# Shaping a nanobody against a Vibrio signal peptidase

The starting design was a 112-residue nanobody that rested its CDR2, CDR3 and neighbouring framework against loops and helices of an S26 family signal peptidase from an unclassified Vibrio. Every structure and binding effect here was computed rather than measured.

Target, possibly a single domain: ERGAVYAFQAKNMQPFYKDGTRMVKILTGMPGDKVEINDKWKITVNGDVVGEGLQLAGKLHLPESHFYGKTTLKENNYWFMGKSPFSFDSRYWGTGKNDQIIGRASPMF

Starting binder: EVQLVESGGGLVQAGGSLRLSCVASGIPNFLGIMAWYRQPPGNERDWVATIISGRTYEADSVKGRFTVSRDNAKNTLYLQMNSLEPEDTATYYCWDMYRGIWGQGTLVTVSS

Predicted structure:
């Protein structure tokens, strides 16, 4: 469900995470959605801002412009974002696949 | 459309060396997080090495023997493999993390 918090497992993200490492992020994009990262550092899904900033680009030794672009999510591709400006999420590592999704994470209350 | 094509695999004697290449096509900005993975026959795909800009990271099993590098002008990722062992036998894959793209793989067979 778009906007829900999911637990999912890392895959092919070495050396940042071993495969199977569990992460919690917000699912913000689903297959068919249009994702854009623009030169104002806004990350949008179907025109709606889901995140701002490329704060980790410097730590990766990459220019912010490396991440700009538009894409339509293909089958089995999902876009995950965290709320923190320092979240290491889809803006840097791209999409997660369906088989990486462990399940919906419940709110504390 | 971006594609990754590996080459340089083959049959080599233990103790030998090979250099693998991965050429990116489709006019990419080839500055991102790139990696080599390998899949030994009948086994899961294992991480070998990652390059981020000018920084490199290697799995413990290949550290000191394998070196990852890239030539951004040629959109090419390299894996220099030295002191090869039979356990290094695998299909080697290039991985572009941001784009979520694998190459087709190149087979390396190390004979004793």
């Amino acid at each position: 469900e778009r906007g829900a918090v999911y637990a999912f497992q890392a895959k092919n993200m070495q050396p940042f995470y071993k495969d199977g490492t569990r992460m919690v992020k917000i699912l913000t994009g689903m297959p068919g959605d249009k994702v854009e990262i623009n030169d104002k550092w806004k990350i949008t899904v179907n025109g709606d801002v889901v995140g701002e900033g490329l704060q980790l680009a410097g730590k990766l030794h990459l220019p912010e412009s490396h991440f700009y672009g538009k894409t339509t999510l293909k089958e089995n591709n999902y876009w995950f974002m965290g709320k923190s400006p320092f979240s290491f999420d889809s803006r840097y590592w791209g999409t997660g696949k369906n088989d990486q999704i462990i399940g919906r994470a419940s709110p504390m209350f | 459309e971006v594609q990754l094509v590996e080459s340089g695999g083959g049959l080599v004697q233990a103790g030998g060396s090979l250099r693998l290449s991965c050429v990116a096509s489709g006019i990419p900005n080839f500055l991102g997080i790139m990696a080599w993975y390998r899949q030994p026959p009948g086994n899961e795909r294992d991480w070998v090495a990652t390059i981020i800009s000018g920084r490199t990271y290697e799995a413990d099993s290949v550290k000191g023997r394998f070196t990852v590098s890239r030539d951004n002008a040629k959109n090419t990722l390299y894996l220099q493999m030295n002191s090869l062992e039979p356990e290094d036998t695998a299909t080697y894959y290039c991985w572009d993390m941001y784009r979520g793209i694998w190459g087709q793989g190149t087979l390396v067979t190390v004979s004793s």

Numbering is sequential along each chain, with no antibody scheme applied. Binder Tyr37, Trp47, Thr50, Tyr57, Trp95 and Trp102 lined the target loop from Asn12 to Pro15, while binder Ile33, Ile52 and Met97 gathered around target Phe16. Binder Ser53 and Arg55 met target His61, and binder Tyr98 lay against target Tyr92. Each variant was built on and compared with the best design so far, called the template.

## 1. Y98E

The binder carrying Y98E was predicted to bind far worse than the template. The change replaced an aromatic ring resting on target Tyr92 with a carboxylate, which is costly to shield from water. No reliable binding pose emerged, and the change was dropped.

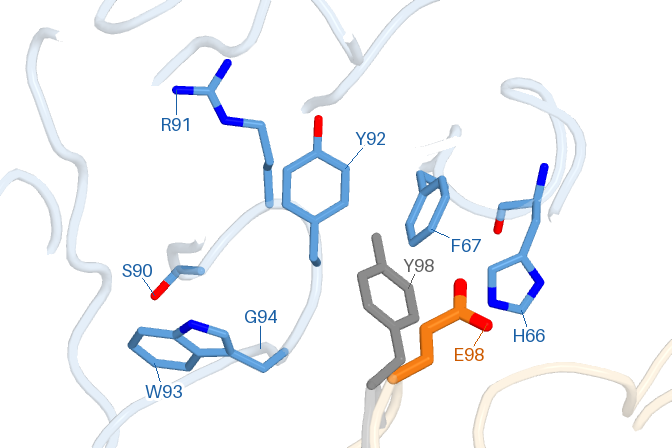
Y98E laid onto the template's pose near target Arg91, Tyr92 and Trp93, with the old side chain gray, the new one orange and target residues blue. Each close-up shows one of several predicted models, with close polar atoms joined by dashes; the text goes by what most predictions agree on, which may be fewer bonds.

## 2. N29Y, G32F and W95T

After N29Y, G32F and W95T, the modelled binder held on far more loosely, so the template stayed. Binder Asn29 and Gly32 had only grazed the target, whereas Trp95 had covered target Asn12 and hydrogen-bonded to its backbone. Losing that indole is a plausible cause, but the variant could not be placed confidently and the changes were not separated.

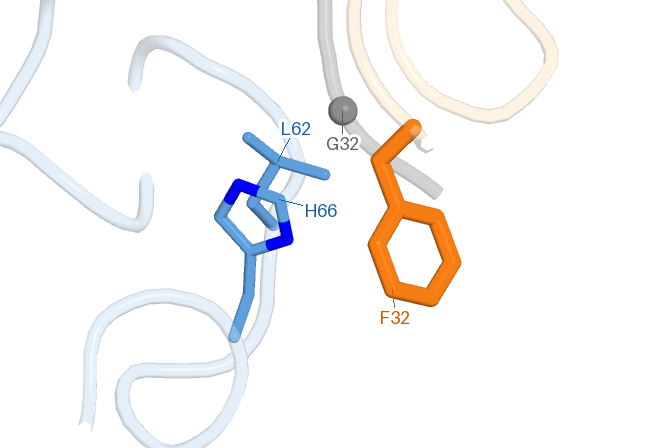
G32F beside target Leu62 and His66.

## 3. Y98F

According to the structural model, Y98F increased binding, and this variant became the template. The ring still lay against target Tyr92, so the hydroxyl appeared dispensable. Elsewhere, binder Tyr37 gained a hydrogen bond to the backbone of target Asn12, perhaps through a small shift in seating.

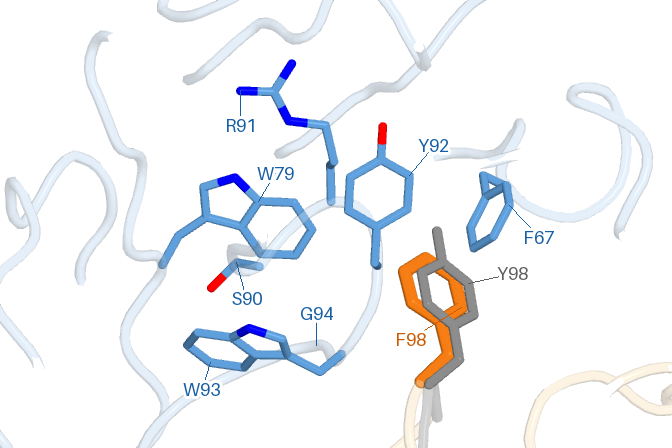
Y98F near target Phe67, Tyr92 and Trp93.

## 4. G54D, M97L and F98R

With G54D, M97L and F98R, affinity was expected to fall sharply, and the variant was set aside. Binder Met97 had touched target Met13, Phe16 and Trp93, and binder Phe98 had touched target Tyr92. Binder Gly54 had no steady partner, though glycine can permit turns that other residues strain. Without a dependable pose, the cause remained open.

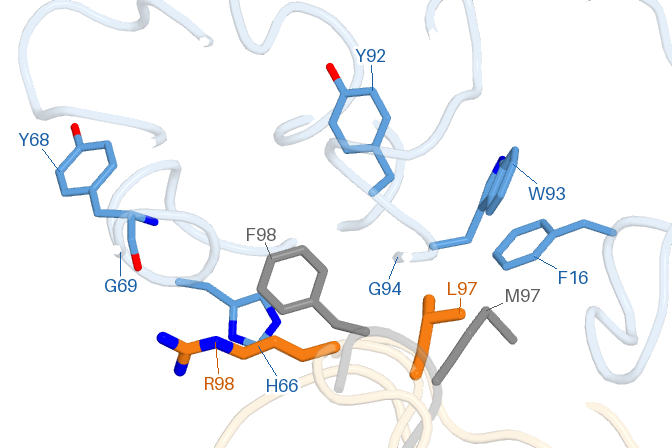
M97L and F98R overlaid on the template's pose near target Phe16, Tyr92 and Trp93.

## 5. T50F

The T50F variant fell far short of the template in predicted binding and was discarded. Binder Thr50 had hydrogen-bonded to the backbone of target Gln14 while resting on Pro15. Phenylalanine lacks the hydroxyl and probably crowded this loop, which would explain why no convincing complex formed.

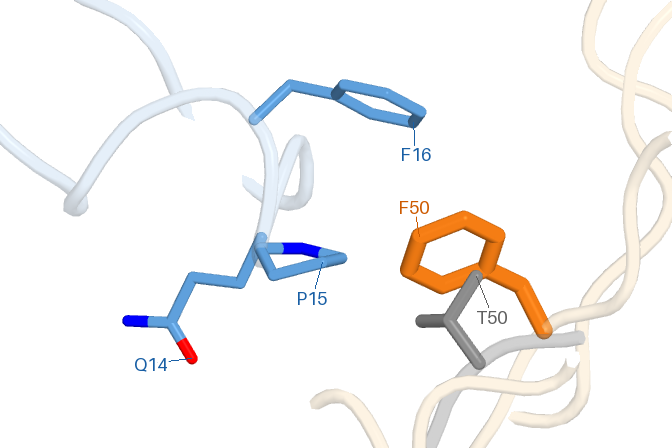
T50F beside target Gln14, Pro15 and Phe16.

## 6. F30Q and I52Y

After F30Q and I52Y, the predicted grip was looser, and neither change was kept. Binder Gln30 made a new hydrogen bond through its backbone to target His66, and binder Tyr52 retained contact with target Phe16 and Leu60. However, binder Tyr37 lost its bond to target Asn12 and its contact with Gln14, suggesting that a local gain came at a distant cost.

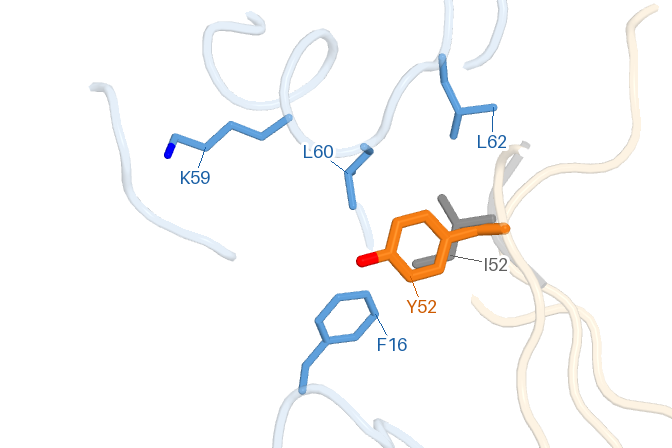
I52Y among target Phe16, Leu60 and Leu62.

## 7. M97L

In the model, M97L left binding about the same, so the template was retained. Leucine reached target Met13, Phe16 and Trp93 just as methionine had, although binder Tyr37 slipped off target Gln14. This hydrophobic patch seemed to accept either side chain.

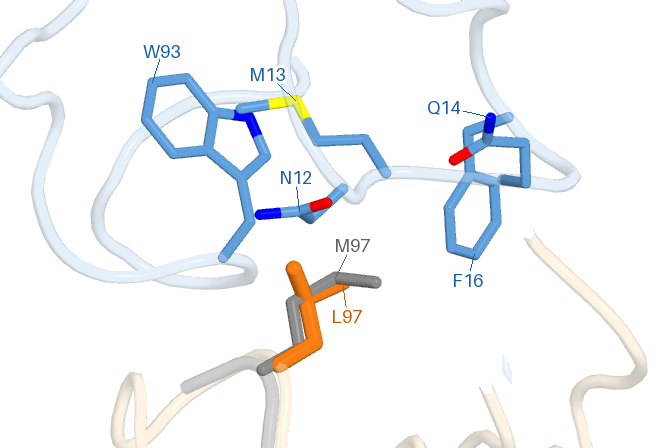
M97L facing target Met13, Phe16 and Trp93.

## 8. G32P

With G32P, affinity was expected to decrease, and glycine stayed. Binder Gly32 had brushed target His66, and proline only brushed that residue and Leu62. These contacts do not explain the loss, though proline's rigid ring may have constrained CDR1.

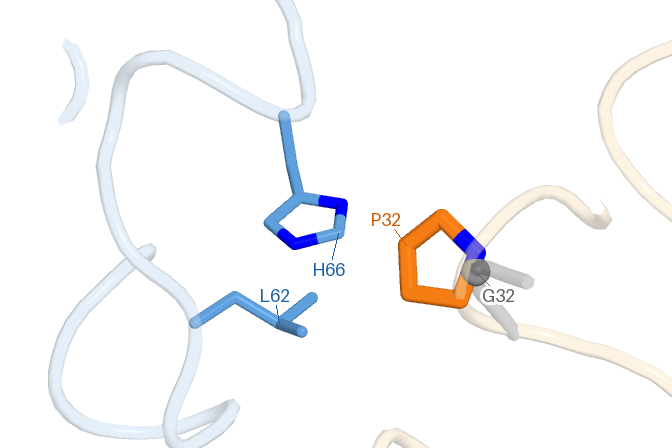
G32P near target Leu62 and His66.

## 9. S53A, Y57H and F98E

The binder carrying S53A, Y57H and F98E greatly underperformed the template in computed binding and was dropped. Alanine removed the hydroxyl that had bonded to the backbone of target His61, histidine shrank the ring on target Pro15, and glutamate replaced the ring on target Tyr92. No trustworthy pose remained, echoing glutamate alone in variant 1, although all three changes may have contributed.

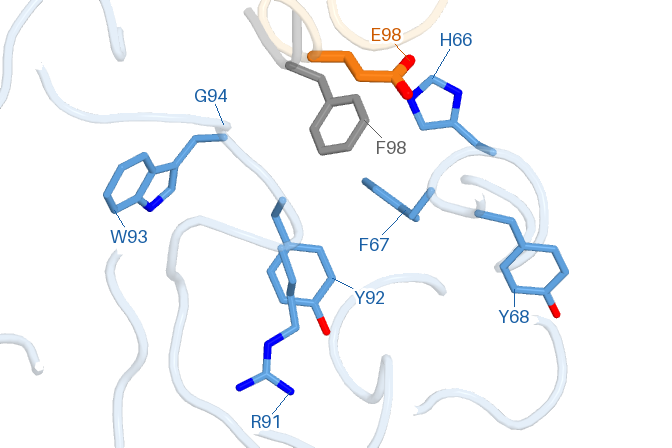
F98E laid onto the template's pose near target Phe67, Arg91 and Tyr92.

## 10. L31F

After L31F, the modelled binder held on about as tightly as the template, which stayed in place. Binder Leu31 had skimmed target His66, and the larger ring made only glancing contact there and at Leu62, apparently too little to matter.

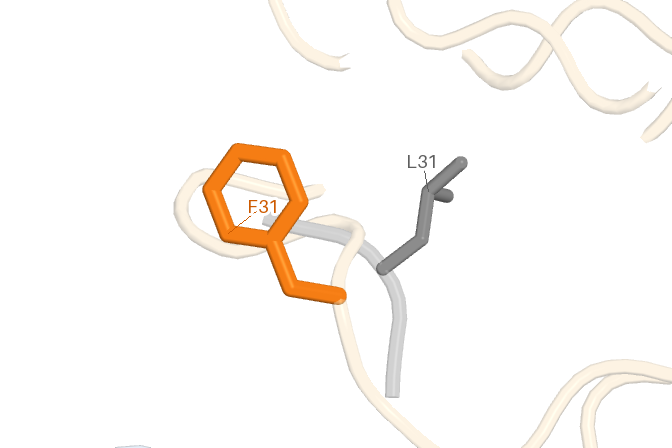
L31F, with no target residue close enough to be drawn.

## 11. T50P and W95V

According to the model, T50P and W95V greatly decreased binding, and both were rejected. Binder Thr50 and Trp95 had hydrogen-bonded to the target backbone at Gln14 and Asn12, respectively. Neither new side chain can donate such a bond, a likely reason the variant found no settled position.

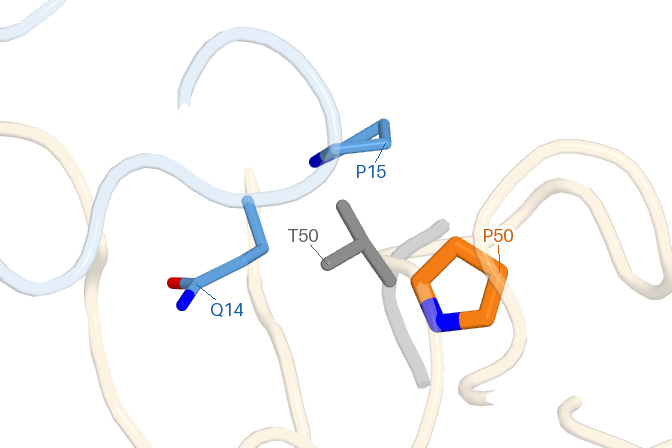
T50P overlaid on the template's pose beside target Gln14 and Pro15.

## 12. L31F and F98R

With L31F and F98R, affinity was expected to rise, and both entered the template. Binder Phe31 still only skimmed the target. Binder Arg98 hydrogen-bonded to the backbones of target Phe67 and Arg91 while lying against Phe67, Tyr92 and Trp93. Arginine suits such a site because its long stem can follow aromatic rings while its tip donates bonds to carbonyl oxygens. Since L31F alone had been neutral, F98R probably supplied the gain.

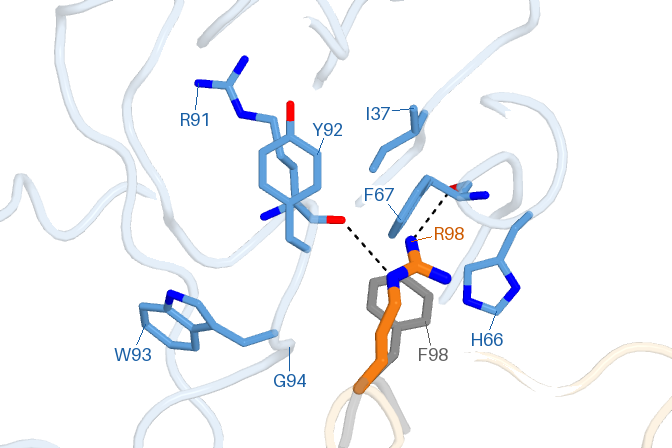
F98R among target Phe67, Arg91, Tyr92 and Trp93.

## 13. S53L and R55V

The variant with S53L and R55V was predicted to bind less well than the template and was not kept. Both new side chains still touched target His61, but the hydrogen bonds that binder Ser53 and Arg55 had made to it were gone. Hydrophobic contact seemed a poor substitute.

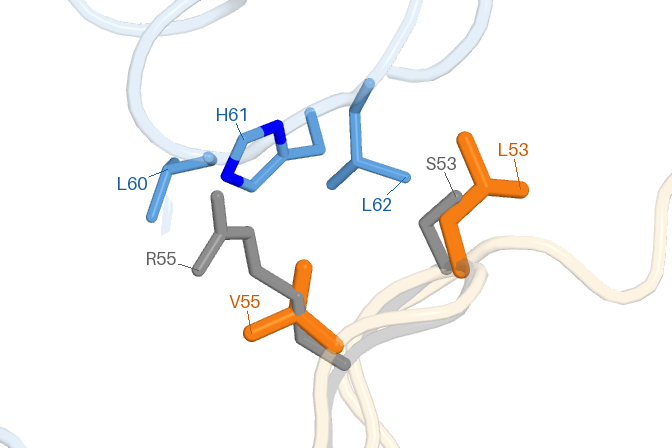
S53L and R55V around target Leu60, His61 and Leu62.

## 14. M34L, M97L and G100K

After M34L, M97L and G100K, the modelled binder held on more tightly, and all three were carried forward. Binder position 34 remained without a steady partner, and Leu97 kept methionine's contacts. Where glycine had made no lasting contact, binder Lys100 bonded to the backbones of target Trp93 and Thr95. Binder Phe31 also settled onto target Leu62, and binder Arg98 traded packing on target Tyr92 for a bond to its backbone.

Lysine offers an attractive explanation, but it was never tested alone. With Leu97 and Arg98 now working together, G54D became the likeliest source of trouble in variant 4.

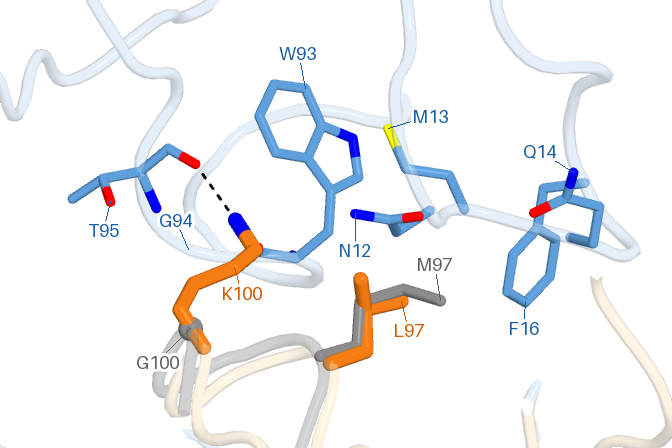
M97L and G100K near target Met13, Phe16, Trp93 and Thr95.

## 15. F31Q, I52V and R98N

In the model, F31Q, I52V and R98N sharply reduced binding, leaving the template unchanged. Binder Gln31 gave up the ring's packing on target Leu62, Pro63 and His66, and binder Val52 no longer reached Leu62. Binder Asn98 kept the bond to target Tyr92 but lost those to Phe67 and Arg91. Each smaller side chain seemed to fall short, and a new contact between binder Ile33 and target Leu60 did not compensate.

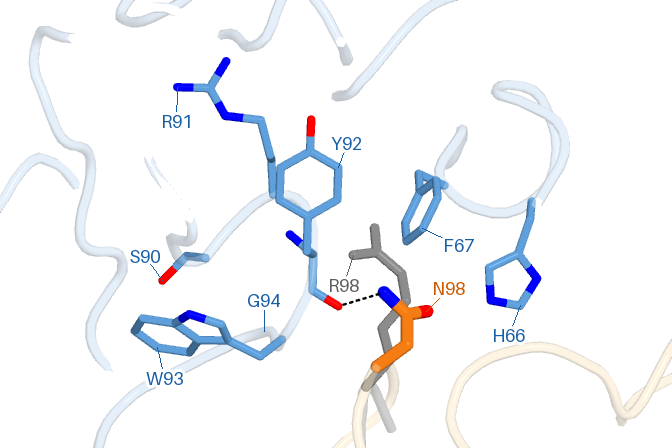
R98N near target Phe67, Arg91 and Tyr92.

## 16. F31D, R98E and K100A

With F31D, R98E and K100A, affinity was expected to drop steeply, and the variant was discarded. The changes removed the ring on target Leu62, Pro63 and His66, along with both positive CDR3 side chains that had bonded to the target backbone. No credible pose survived, and each change's share is unknown.

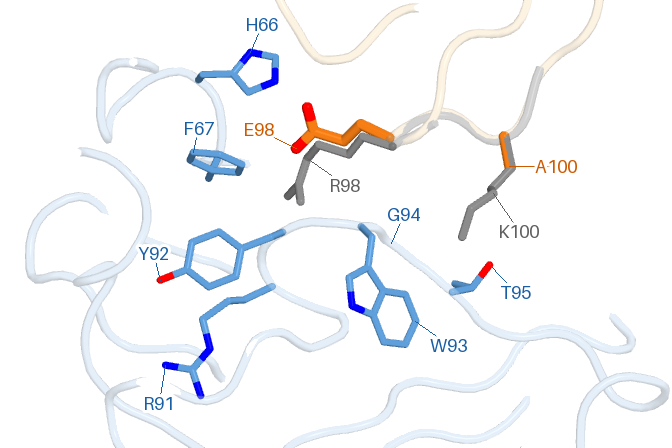
R98E and K100A laid onto the template's pose near target Phe67, Arg91, Trp93 and Thr95.

## 17. I52F

The binder carrying I52F underperformed the template in predicted binding, so isoleucine stayed. The ring left target Leu60 and reached Phe67, Phe88 and Tyr92. Binder Ser53 shifted from target His61 toward Leu62 and His66, binder Arg55 lost its bond to His61, and binder Phe31 came off Leu62. The extra bulk apparently won contacts by unsettling its neighbours.

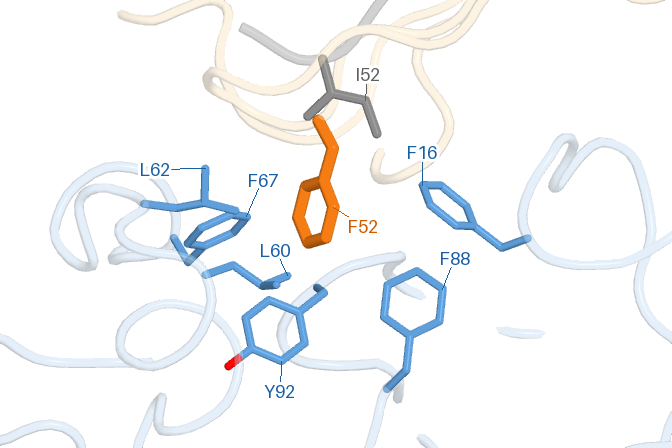
I52F among target Phe16, Leu60, Leu62, Phe67, Phe88 and Tyr92.

## 18. R98E

After R98E, the predicted hold was far looser, and arginine was retained. Binder Arg98 had bonded to the backbones of target Phe67, Arg91 and Tyr92. Glutamate cannot donate those bonds and would probably repel the carbonyl oxygens, consistent with the lack of any reliable pose.

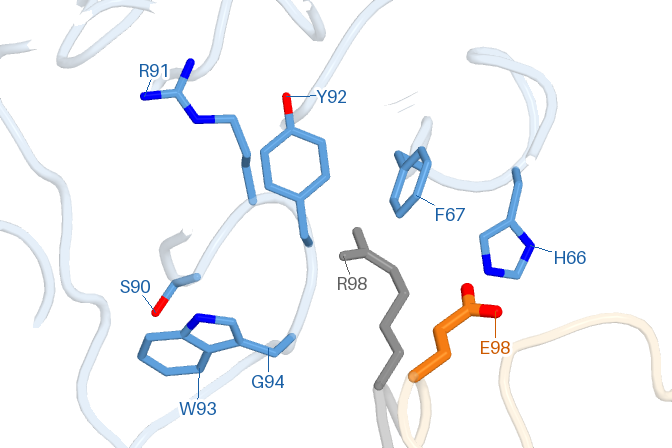
R98E overlaid on the template's pose near target Phe67, Arg91 and Tyr92.

## The final design and what this target wants

The best design was variant 14, which carried L31F, M34L, M97L, Y98R and G100K relative to the start and was predicted to bind far better.

Final binder: EVQLVESGGGLVQAGGSLRLSCVASGIPNFFGILAWYRQPPGNERDWVATIISGRTYEADSVKGRFTVSRDNAKNTLYLQMNSLEPEDTATYYCWDLRRKIWGQGTLVTVSS

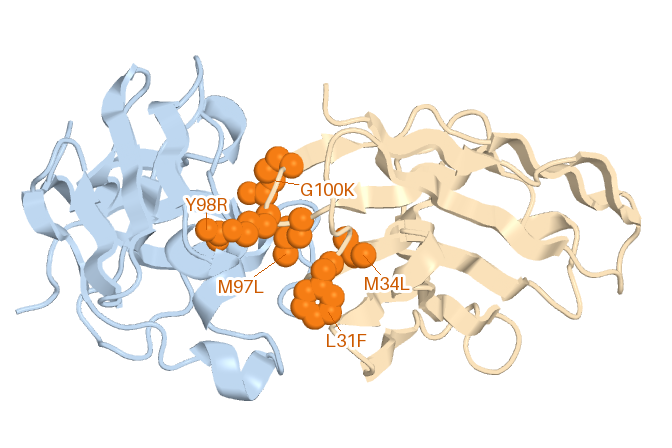
The whole final complex, with the target pale blue, the binder pale orange and side chains that differ from the start as orange spheres.

The predictions favored hydrogen bonds to the target's exposed backbone, supported by hydrophobic packing. In the binder's CDR3, that meant a long, positive donor at 98, where arginine appeared to surpass the aromatic rings, and possibly lysine at 100. Along the target loop from Asn12 to Pro15, it meant the binder's small, polar Thr50 and probably Trp95, flanked by aromatic side chains. At target His61, the polar binder pair Ser53 and Arg55 was preferred to a hydrophobic pair.

For packing, the models favored isoleucine at binder position 52, accepted leucine or methionine at 97, and accommodated phenylalanine at 31. They argued against glutamate at 98, phenylalanine at 50, aromatic bulk at 52, proline at 32 and, less directly, aspartate at 54. New contacts were a poor bargain when they came at the cost of existing hydrogen bonds.